# Fitting an antibody to the monooxygenase HmoA

We began with an antibody Fv whose heavy-chain CDR3 lay between helices and a strand of the heme-degrading monooxygenase HmoA, from Actinomycetes. Every structure and outcome here came from computation, not measurement.

The target: MILEVALIDIRPGEEEAFAAAYRKAHPIVRGTPGFRSIRMTRGVESPSRFVLLVEWDSVEAHLENFRASERFNEWRGLIGQYFAGPPLVEHFTDVPTDA

The starting design: VH: QVQLVQSGAEVKKPGASVKVSCKASGYTFTLGYVHWVRQAPGQGLEWMGYILPLFGKTNYHQNFKDRVTMTRDTSISTAYMELSRLRSDDTAVYYCARIDVRRIFFNALDPWGQGTTVTVSS VL: DIVMSQSPSSLSASVGDRVTITCKSSQSDSDNGSIWFYIAWYQQKPGKSPKLLIYWTDKLGSGVPDRFSGSGSGTDFTLTISSLQPEDFATYYCQQDYHRATFGQGTKLEIK

Predicted complex (target, then binder):
């Protein structure tokens, strides 16, 4: 299991339009083979900053099944216009709490 | 200090094959797309395809699909492009270039390899 | 497939001039113009590999002087050099399309 973390800065004044676009767009991500969960969060201190959290079966599921697909083109077409700049995207694994 | 270092110049006869290497350093090789772009003398940039080293997944431009093979060896962080059935109009400089998977919302090739000159002459 | 058309094909200018190069796509990859975020610009000097100047339509690449700027949206994009320097004489390429690196045909900038 892999956690995708995307740091997304939104143009000031466009946060509500972005949130509405995300609500319309998130089913596109959910339909992807290897998808597990999706969560969009909004900054408390910085309300124009969002963090998208997506769980995937693997990095391959994200990159090959979603990023390299027409689903990604549809997704970016709905939400990409609101970005103040390119999102930073990285992948994480859990730090075990029980050996 | 991400770097892509390519193999040296090649001189080939028509009908032969050429295999160009691209050794990566300064980043996690398996998580960067490696693109191949060529440039004939006096001409513009021509995209050939890419490989994602993590799985060896490739995507080739239709013009090259029947003659190009892109591979990698993850143990030495090296991508390869092999072009078969060479013709005189395959004479070009062949570049490798990277797209970082962390920057998946934009198509920017950075860095580029130094280029490999392939000359096809009878 | 998207075709990127650059204008002009070649250009002569003097040191200190303001230079504008345009790039037009045959179509947007998105019905909402989201493709507007994908234009990159490259500089290539003779015998050298291309160098990234601009990504995300208007963001400077690492170490790129701020006399370079990019703009545009939809199908029409521009690269501007605000005060031309001797080292800026080169060929410039625009590029669009994530799955295929679709390049413009290039604009050769020469000293006048």
């Amino acid at each position: 299991m892999i956690l995708e973390v995307a740091l997304i800065d939104i143009r000031p004044g466009e946060e509500e339009a972005f949130a509405a676009a995300y609500r319309k767009a998130h089913p596109i991500v959910r339909g992807t083979p290897g998808f597990r969960s999706i969560r969009m969060t909004r900054g408390v201190e910085s309300p124009s900053r969002f963090v998208l959290l997506v769980e995937w079966d693997s990095v391959e599921a994200h990159l090959e099944n979603f990023r390299a697909s027409e689903r990604f083109n549809e997704w970016r077409g709905l939400i990409g216009q609101y970005f103040a700049g390119p999102p930073l995207v990285e992948h994480f694994t859990d730090v075990p709490t029980d050996a | 200090q991400v770097q892509l270092v390519q193999s040296g110049a090649e001189v080939k006869k028509p009908g032969a094959s050429v295999k160009v290497s691209c050794k990566a350093s300064g980043y996690t090789f398996t998580l960067g797309y490696v693109h191949w772009v060529r440039q004939a003398p006096g001409q513009g940039l021509e995209w050939m395809g890419y490989i994602l080293p993590l799985f060896g997944k490739t995507n080739y431009h239709q013009n090259f699909k029947d003659r190009v093979t892109m591979t990698r060896d993850t143990s030495i962080s090296t991508a390869y492009m092999e072009l078969s059935r060479l013709r005189s109009d395959d004479t070009a400089v062949y570049y490798c270039a990277r797209i970082d998977v962390r920057r998946i919302f934009f198509n920017a090739l950075d860095p580029w390899g130094q280029g490999t000159t392939v000359t096809v002459s009878s | 497939d998207i075709v990127m058309s650059q204008s002009p094909s070649s250009l002569s200018a003097s040191v200190g001039d303001r230079v504008t190069i345009t790039c037009k796509s045959s179509q947007s990859d998105s019905d909402n113009g989201s493709i507007w975020f994908y234009i990159a610009w490259y500089q290539q000097k003779p015998g050298k590999s291309p160098k990234l100047l601009i990504y995300w339509t208007d963001k400077l690449g690492s170490g790129v002087p701020d006399r370079f700027s990019g703009s545009g949206s939809g199908t029409d994009f521009t690269l501007t050099i605000s005060s031309l320097q001797p080292e800026d004489f080169a060929t410039y390429y625009c590029q669009q399309d994530y799955h295929r690196a679709t390049f413009g045909q290039g604009t050769k900038l020469e000293i006048k």

H: and L: mark the antibody's heavy and light chains, and unprefixed residues are the target's. Numbering is sequential along each chain.

At the center, H:F105 sat among F72, W75 and F83, while H:R102 paired backbones with V89. Heavy CDR2 leaned on the helix around E64, and light-chain loops covered G80 through P86. Each candidate was built on the working design, the best so far, and only improvements were carried forward.

## 1. H:I104->V/L:D29->S

H:I104 touched H62, R67 and V89, its backbone hydrogen-bonding to R67; L:D29 had no lasting contact. Our model suggested that the pair did not appreciably affect recognition. Valine lost that bond but met F72 and V89, perhaps compensating, while serine stayed unengaged.

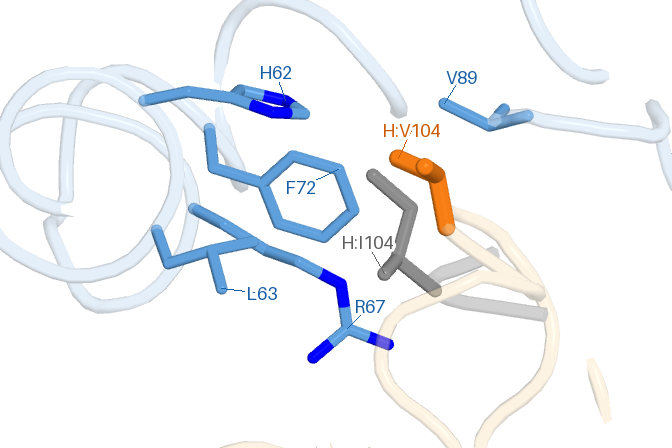
H:I104->V near H62, L63, R67, F72 and V89, with the old side chain gray, the new orange and target residues blue. These views use one predicted model apiece and draw its polar contacts as dashes; the text goes by what most predictions agree on, which may be fewer bonds.

## 2. H:L52->G/H:R102->F

H:L52 rested on L63 and E64, and H:R102 added an E90 salt bridge to its backbone pairing. Of the two designs, the better predicted binder was the working design. The candidate could not be placed reliably, so blaming the lost charge or packing remained conjecture.

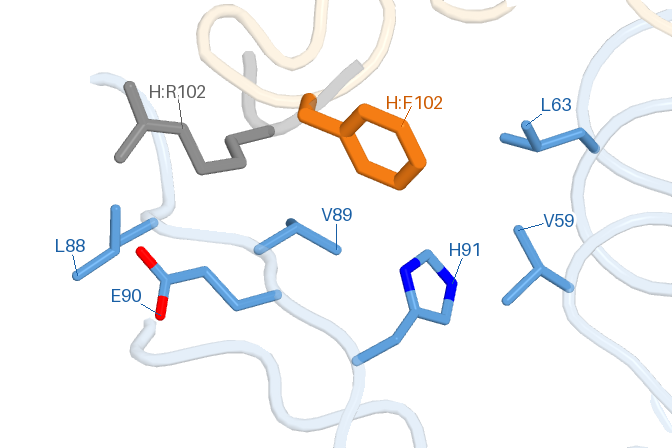
H:R102->F near L88, V89, E90 and H91.

## 3. H:V101->L/H:F105->L

H:V101 touched L63, while H:F105 met F72, W75, R76, F83 and P87. The computed binding verdict was neutral. H:L101 kept L63, and H:L105 kept F72, F83 and P87, apparently enough hydrophobic contact to match phenylalanine in this pairing.

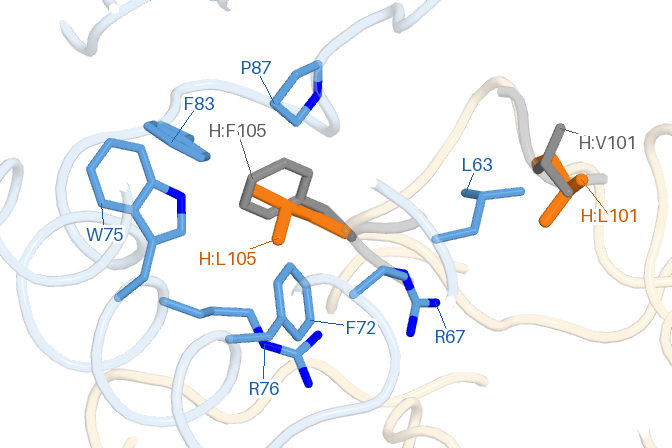
H:V101->L/H:F105->L near L63, F72, W75, F83 and P87.

## 4. H:F105->W/H:F106->Y

H:F105 occupied that aromatic pocket, with H:F106 alongside on P86. The candidate's predicted affinity was higher, and it became the working design. Tryptophan kept the pocket contacts and added I79, while tyrosine stayed on P86. Fuller packing by the larger ring seemed the likely reason, though neither mutation was tested alone.

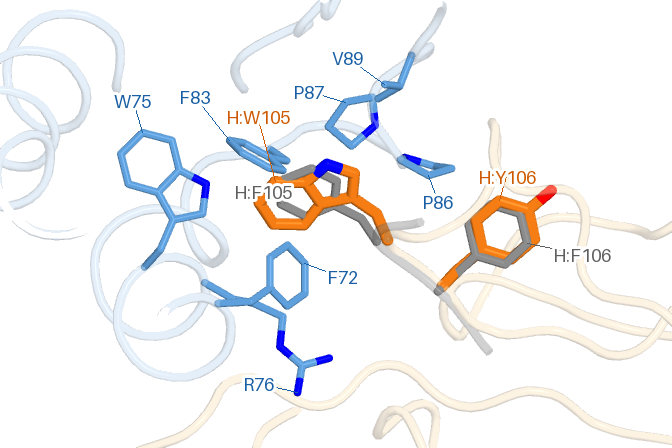
H:F105->W/H:F106->Y near F72, W75, F83, P86 and P87.

## 5. L:W36->V/L:Y38->F

L:W36 lay against G80 and Q81, and L:Y38 against R76. So, candidate versus working design: the candidate was predicted to bind tighter, and both mutations stayed. Valine settled on G77, and phenylalanine reached G80 as well as R76. Glycines leave a helix surface exposed, and this less bulky pair may have fitted it better.

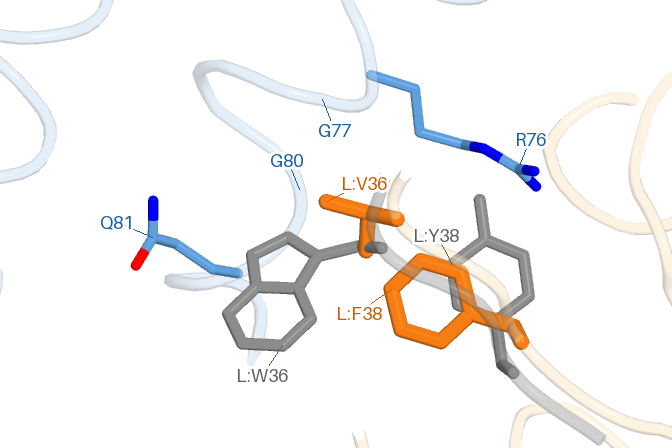
L:W36->V/L:Y38->F near R76, G77, G80 and Q81.

## 6. H:W105->L/H:N107->Y/L:Y98->M

H:W105 filled the pocket, H:N107 hydrogen-bonded to R67, and L:Y98 touched N73. With these mutations present, the binder's hold was expected to loosen greatly. Leucine gave up W75, R76 and I79, and the H:R102 salt bridge disappeared. Methionine kept N73, and tyrosine met R67, F72 and R76, but apparently could not offset the emptier pocket.

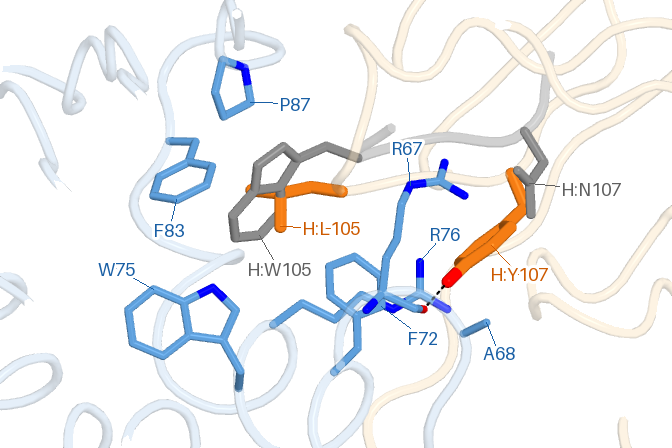
H:W105->L/H:N107->Y near R67, F72, W75, R76 and F83.

## 7. H:F55->S/H:I104->L

H:F55 covered V59 and E60; H:I104 contacted L63, R67 and V89. Our model suggested that recognition was essentially unchanged. Leucine reproduced isoleucine's contacts, serine touched E64, and H:Y33 gained a hydrogen bond to the L63 backbone, possibly making up for the missing ring.

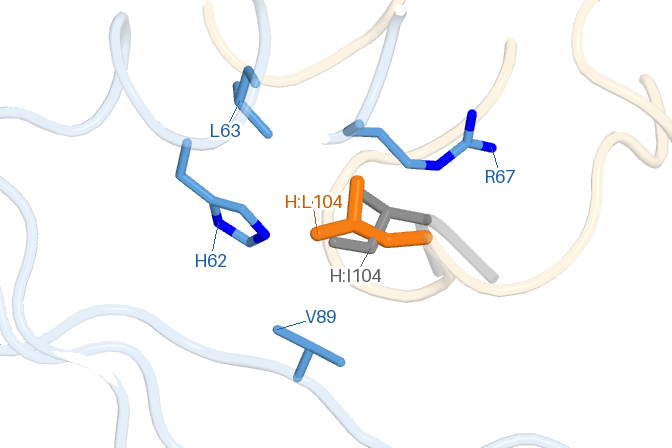
H:I104->L near H62, L63, R67 and V89.

## 8. H:L52->Y/L:K59->I

H:L52 now only grazed L63 and E64, while L:K59 hydrogen-bonded to the A84 backbone. Between candidate and working design, the better predicted binder was the working design. Tyrosine rested on L63 and isoleucine on P86. Isoleucine's side chain cannot donate a hydrogen bond, one plausible cost; tyrosine's bulk was another.

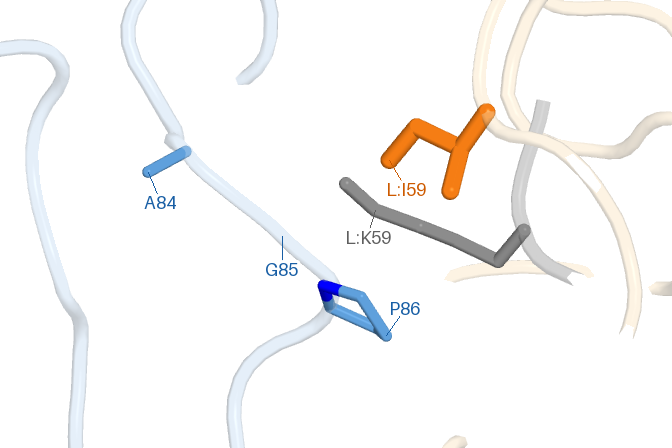
L:K59->I near A84, G85 and P86.

## 9. L:F38->W/L:H99->N

L:F38 lay over R76 and G80, and L:H99 hydrogen-bonded to E70 and N73. Here the modelled verdict was neutral. Tryptophan covered the same patch, while asparagine disengaged, suggesting that histidine's bonds contributed little.

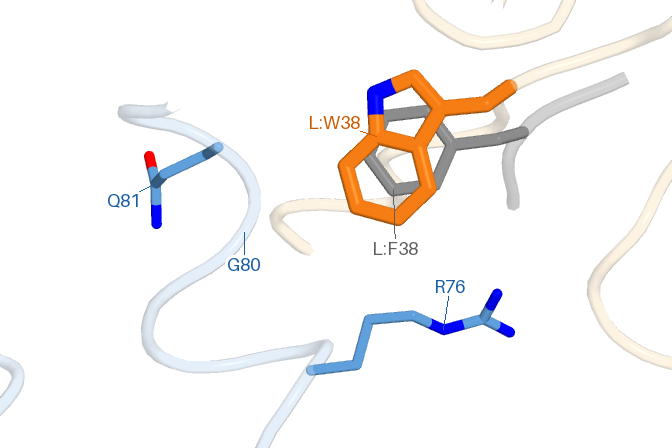
L:F38->W near R76, G80 and Q81.

## 10. H:L54->K/H:K57->H/H:Y106->W

H:L54 brushed V59, H:K57 leaned on E64, and H:Y106 sat on P86. Computed affinity seemed about the same as the working design's. The new lysine found no partner, histidine added a hydrogen bond to E60, and tryptophan kept P86. That proline apparently accepted various aromatic faces.

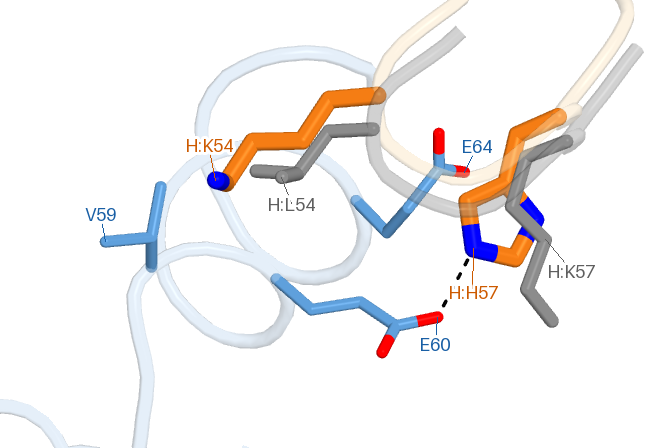
H:L54->K/H:K57->H near V59, E60 and E64.

## 11. H:Y50->N/L:F38->W

H:Y50 just reached A68, while L:F38 covered R76 and G80. Set against the working design, this candidate was predicted to bind more weakly. Tryptophan kept both contacts, and asparagine made none. Because candidate 9 tolerated that tryptophan, suspicion fell on losing H:Y50, whose ring may have supported neighboring loops.

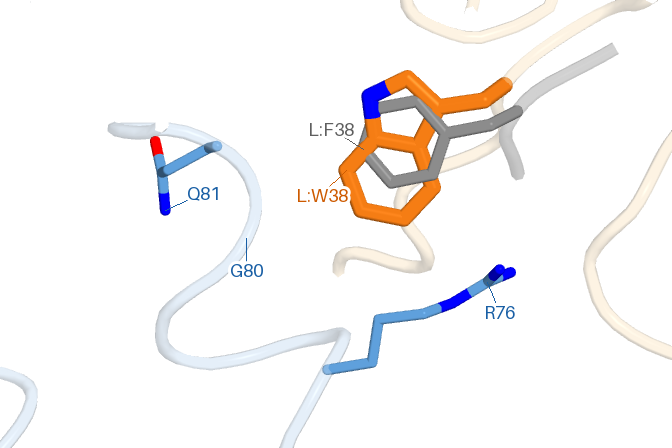
L:F38->W beside R76, G80 and Q81.

## 12. H:L52->I/H:F55->S/H:V101->P

H:L52 skimmed L63 and E64, H:F55 covered V59 and E60, and H:V101 touched L63. With all three mutations, the hold was predicted to tighten, making this the working design. Isoleucine met E64, serine met E60, and proline grazed V89. Meanwhile H:Y33 settled against L63 and R67, hydrogen-bonding to the L63 backbone. That bond had also accompanied serine in candidate 7 without benefit, so isoleucine's branching or proline's rigidity probably helped.

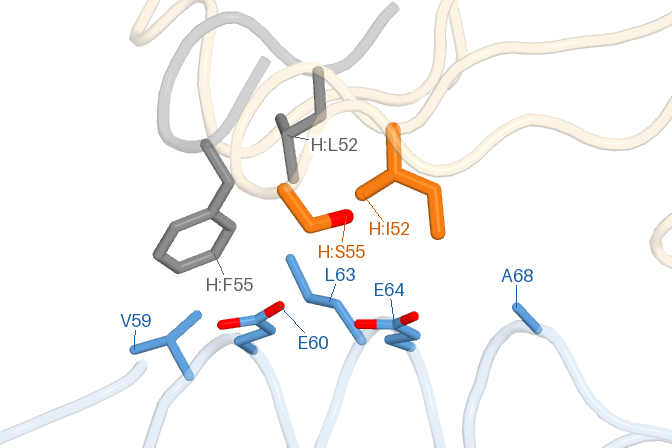
H:L52->I/H:F55->S near V59, E60, L63 and E64.

## 13. H:L54->I/L:H99->K

H:L54 contacted V59 and E60, and L:H99 hydrogen-bonded to N73. Our model suggested no real effect on recognition. Isoleucine kept both contacts, and lysine traded the N73 bond for an E70 salt bridge. Such bridges often gain little because water competes for the charges.

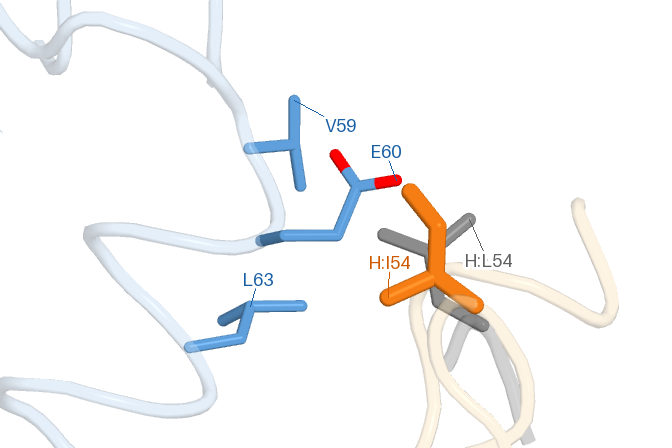
H:L54->I near V59, E60 and L63.

## 14. H:W105->L/L:F38->N

By now H:W105 also reached the target's strand residues A6, I8 and L52 and hydrogen-bonded to E4. L:F38 still covered R76 and G80. Of the two designs, the working design was the better modelled binder. Leucine lost those deep contacts, plus W75 and F83, and asparagine scarcely reached R76. Either missing ring could have explained it.

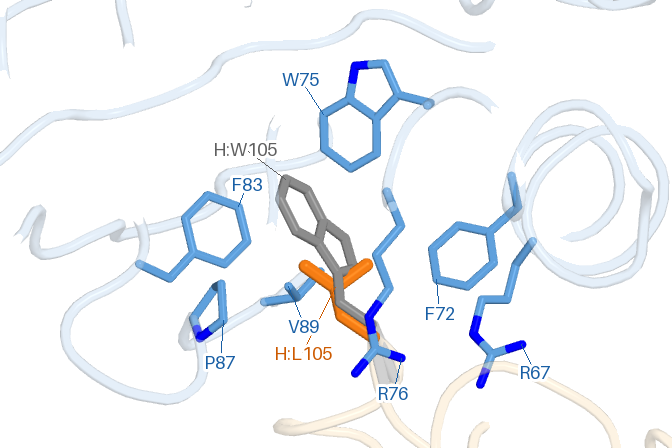
H:W105->L near F72, W75, F83, P87 and V89.

## 15. H:Y50->L/L:W56->A

H:Y50 brushed A68, while L:W56 pressed against R76 and F83. The computed verdict was unfavorable. Neither replacement held a steady contact, and H:R102 slipped off L88 and E90. Alanine was probably too small to span tryptophan's patch, though losing H:Y50 may again have mattered.

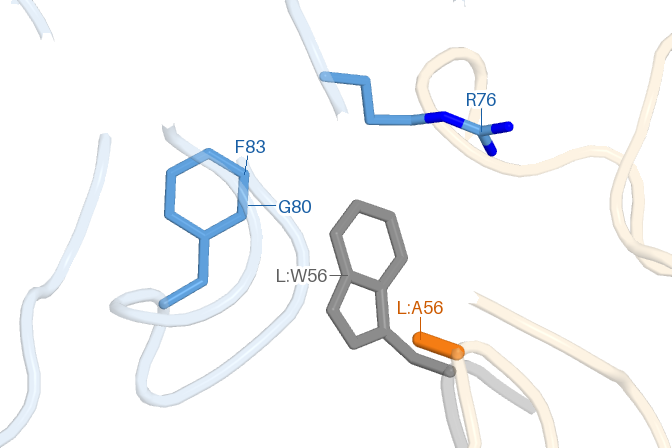
L:W56->A near R76, G80 and F83.

## 16. H:I99->W/L:F38->H/L:K59->Y

H:I99 grazed R67, L:F38 lay on R76 and G80, and L:K59 skimmed A84 and G85. Predicted affinity came out lower than the working design's. Tryptophan engaged L63 and R67, and tyrosine G85 and P86, but histidine lost its patch and H:Y33 left R67 and A68. Those losses seemingly outweighed the added packing.

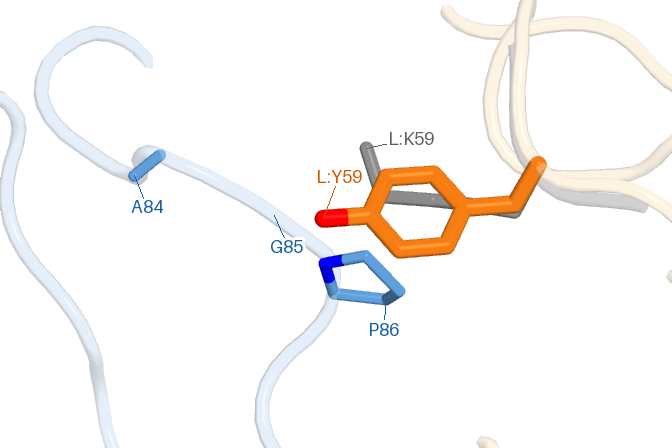
L:K59->Y near A84, G85 and P86, with the old binder laid onto the new pose.

## 17. H:L31->W/H:Y33->H/L:I35->R

H:L31 lightly touched V59 and L63, as L:I35 did N73 and G77. H:Y33 bonded to the L63 backbone and lay across L63, R67 and A68. So, candidate versus working design: the candidate was predicted to bind far more weakly. Tryptophan pressed on V59 and L63, but histidine and arginine found no steady partners, and H:W105 lost its E4 bond. Histidine's shorter reach was a plausible, though not isolated, cause.

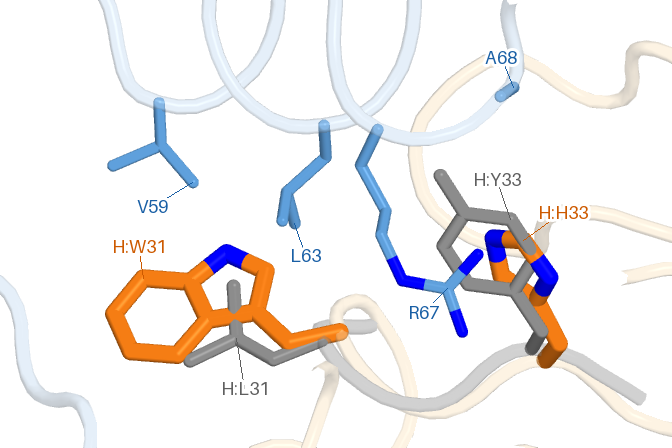
H:L31->W/H:Y33->H near V59, L63, R67 and A68.

## What the predictions favored

Candidate 12, which also carried the mutations of candidates 4 and 5, was best overall, with a confidently modelled interface and far better predicted binding than the start.

Its sequence: VH: QVQLVQSGAEVKKPGASVKVSCKASGYTFTLGYVHWVRQAPGQGLEWMGYIIPLSGKTNYHQNFKDRVTMTRDTSISTAYMELSRLRSDDTAVYYCARIDPRRIWYNALDPWGQGTTVTVSS VL: DIVMSQSPSSLSASVGDRVTITCKSSQSDSDNGSIVFFIAWYQQKPGKSPKLLIYWTDKLGSGVPDRFSGSGSGTDFTLTISSLQPEDFATYYCQQDYHRATFGQGTKLEIK

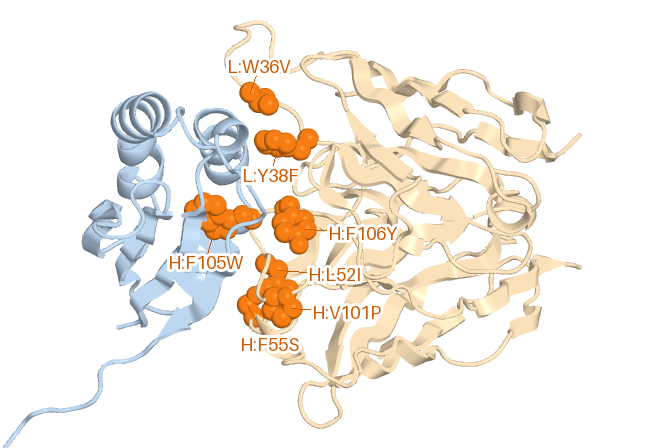
The final complex, with the target pale blue, the binder pale orange and side chains differing from the start as orange spheres.

The predictions favored tryptophan at H:105, filling the pocket lined by F72, W75 and F83 and reaching E4. Around it they favored an aliphatic side chain at H:104, an aromatic one at H:106 over P86, H:R102 along the V89 strand, and H:Y33 against L63 and R67. On the light chain, they favored compact L:V36 together with a large hydrophobic ring at L:38, and L:W56 across R76 and F83.

Positions H:54, H:57 and L:99 tolerated change. The mutations to avoid, all judged in combinations, were shrinking H:W105 or L:W56, replacing H:Y33, H:Y50 or H:R102, putting glycine or tyrosine at H:52, making L:38 small and polar, and exchanging L:K59 for a bulky uncharged residue.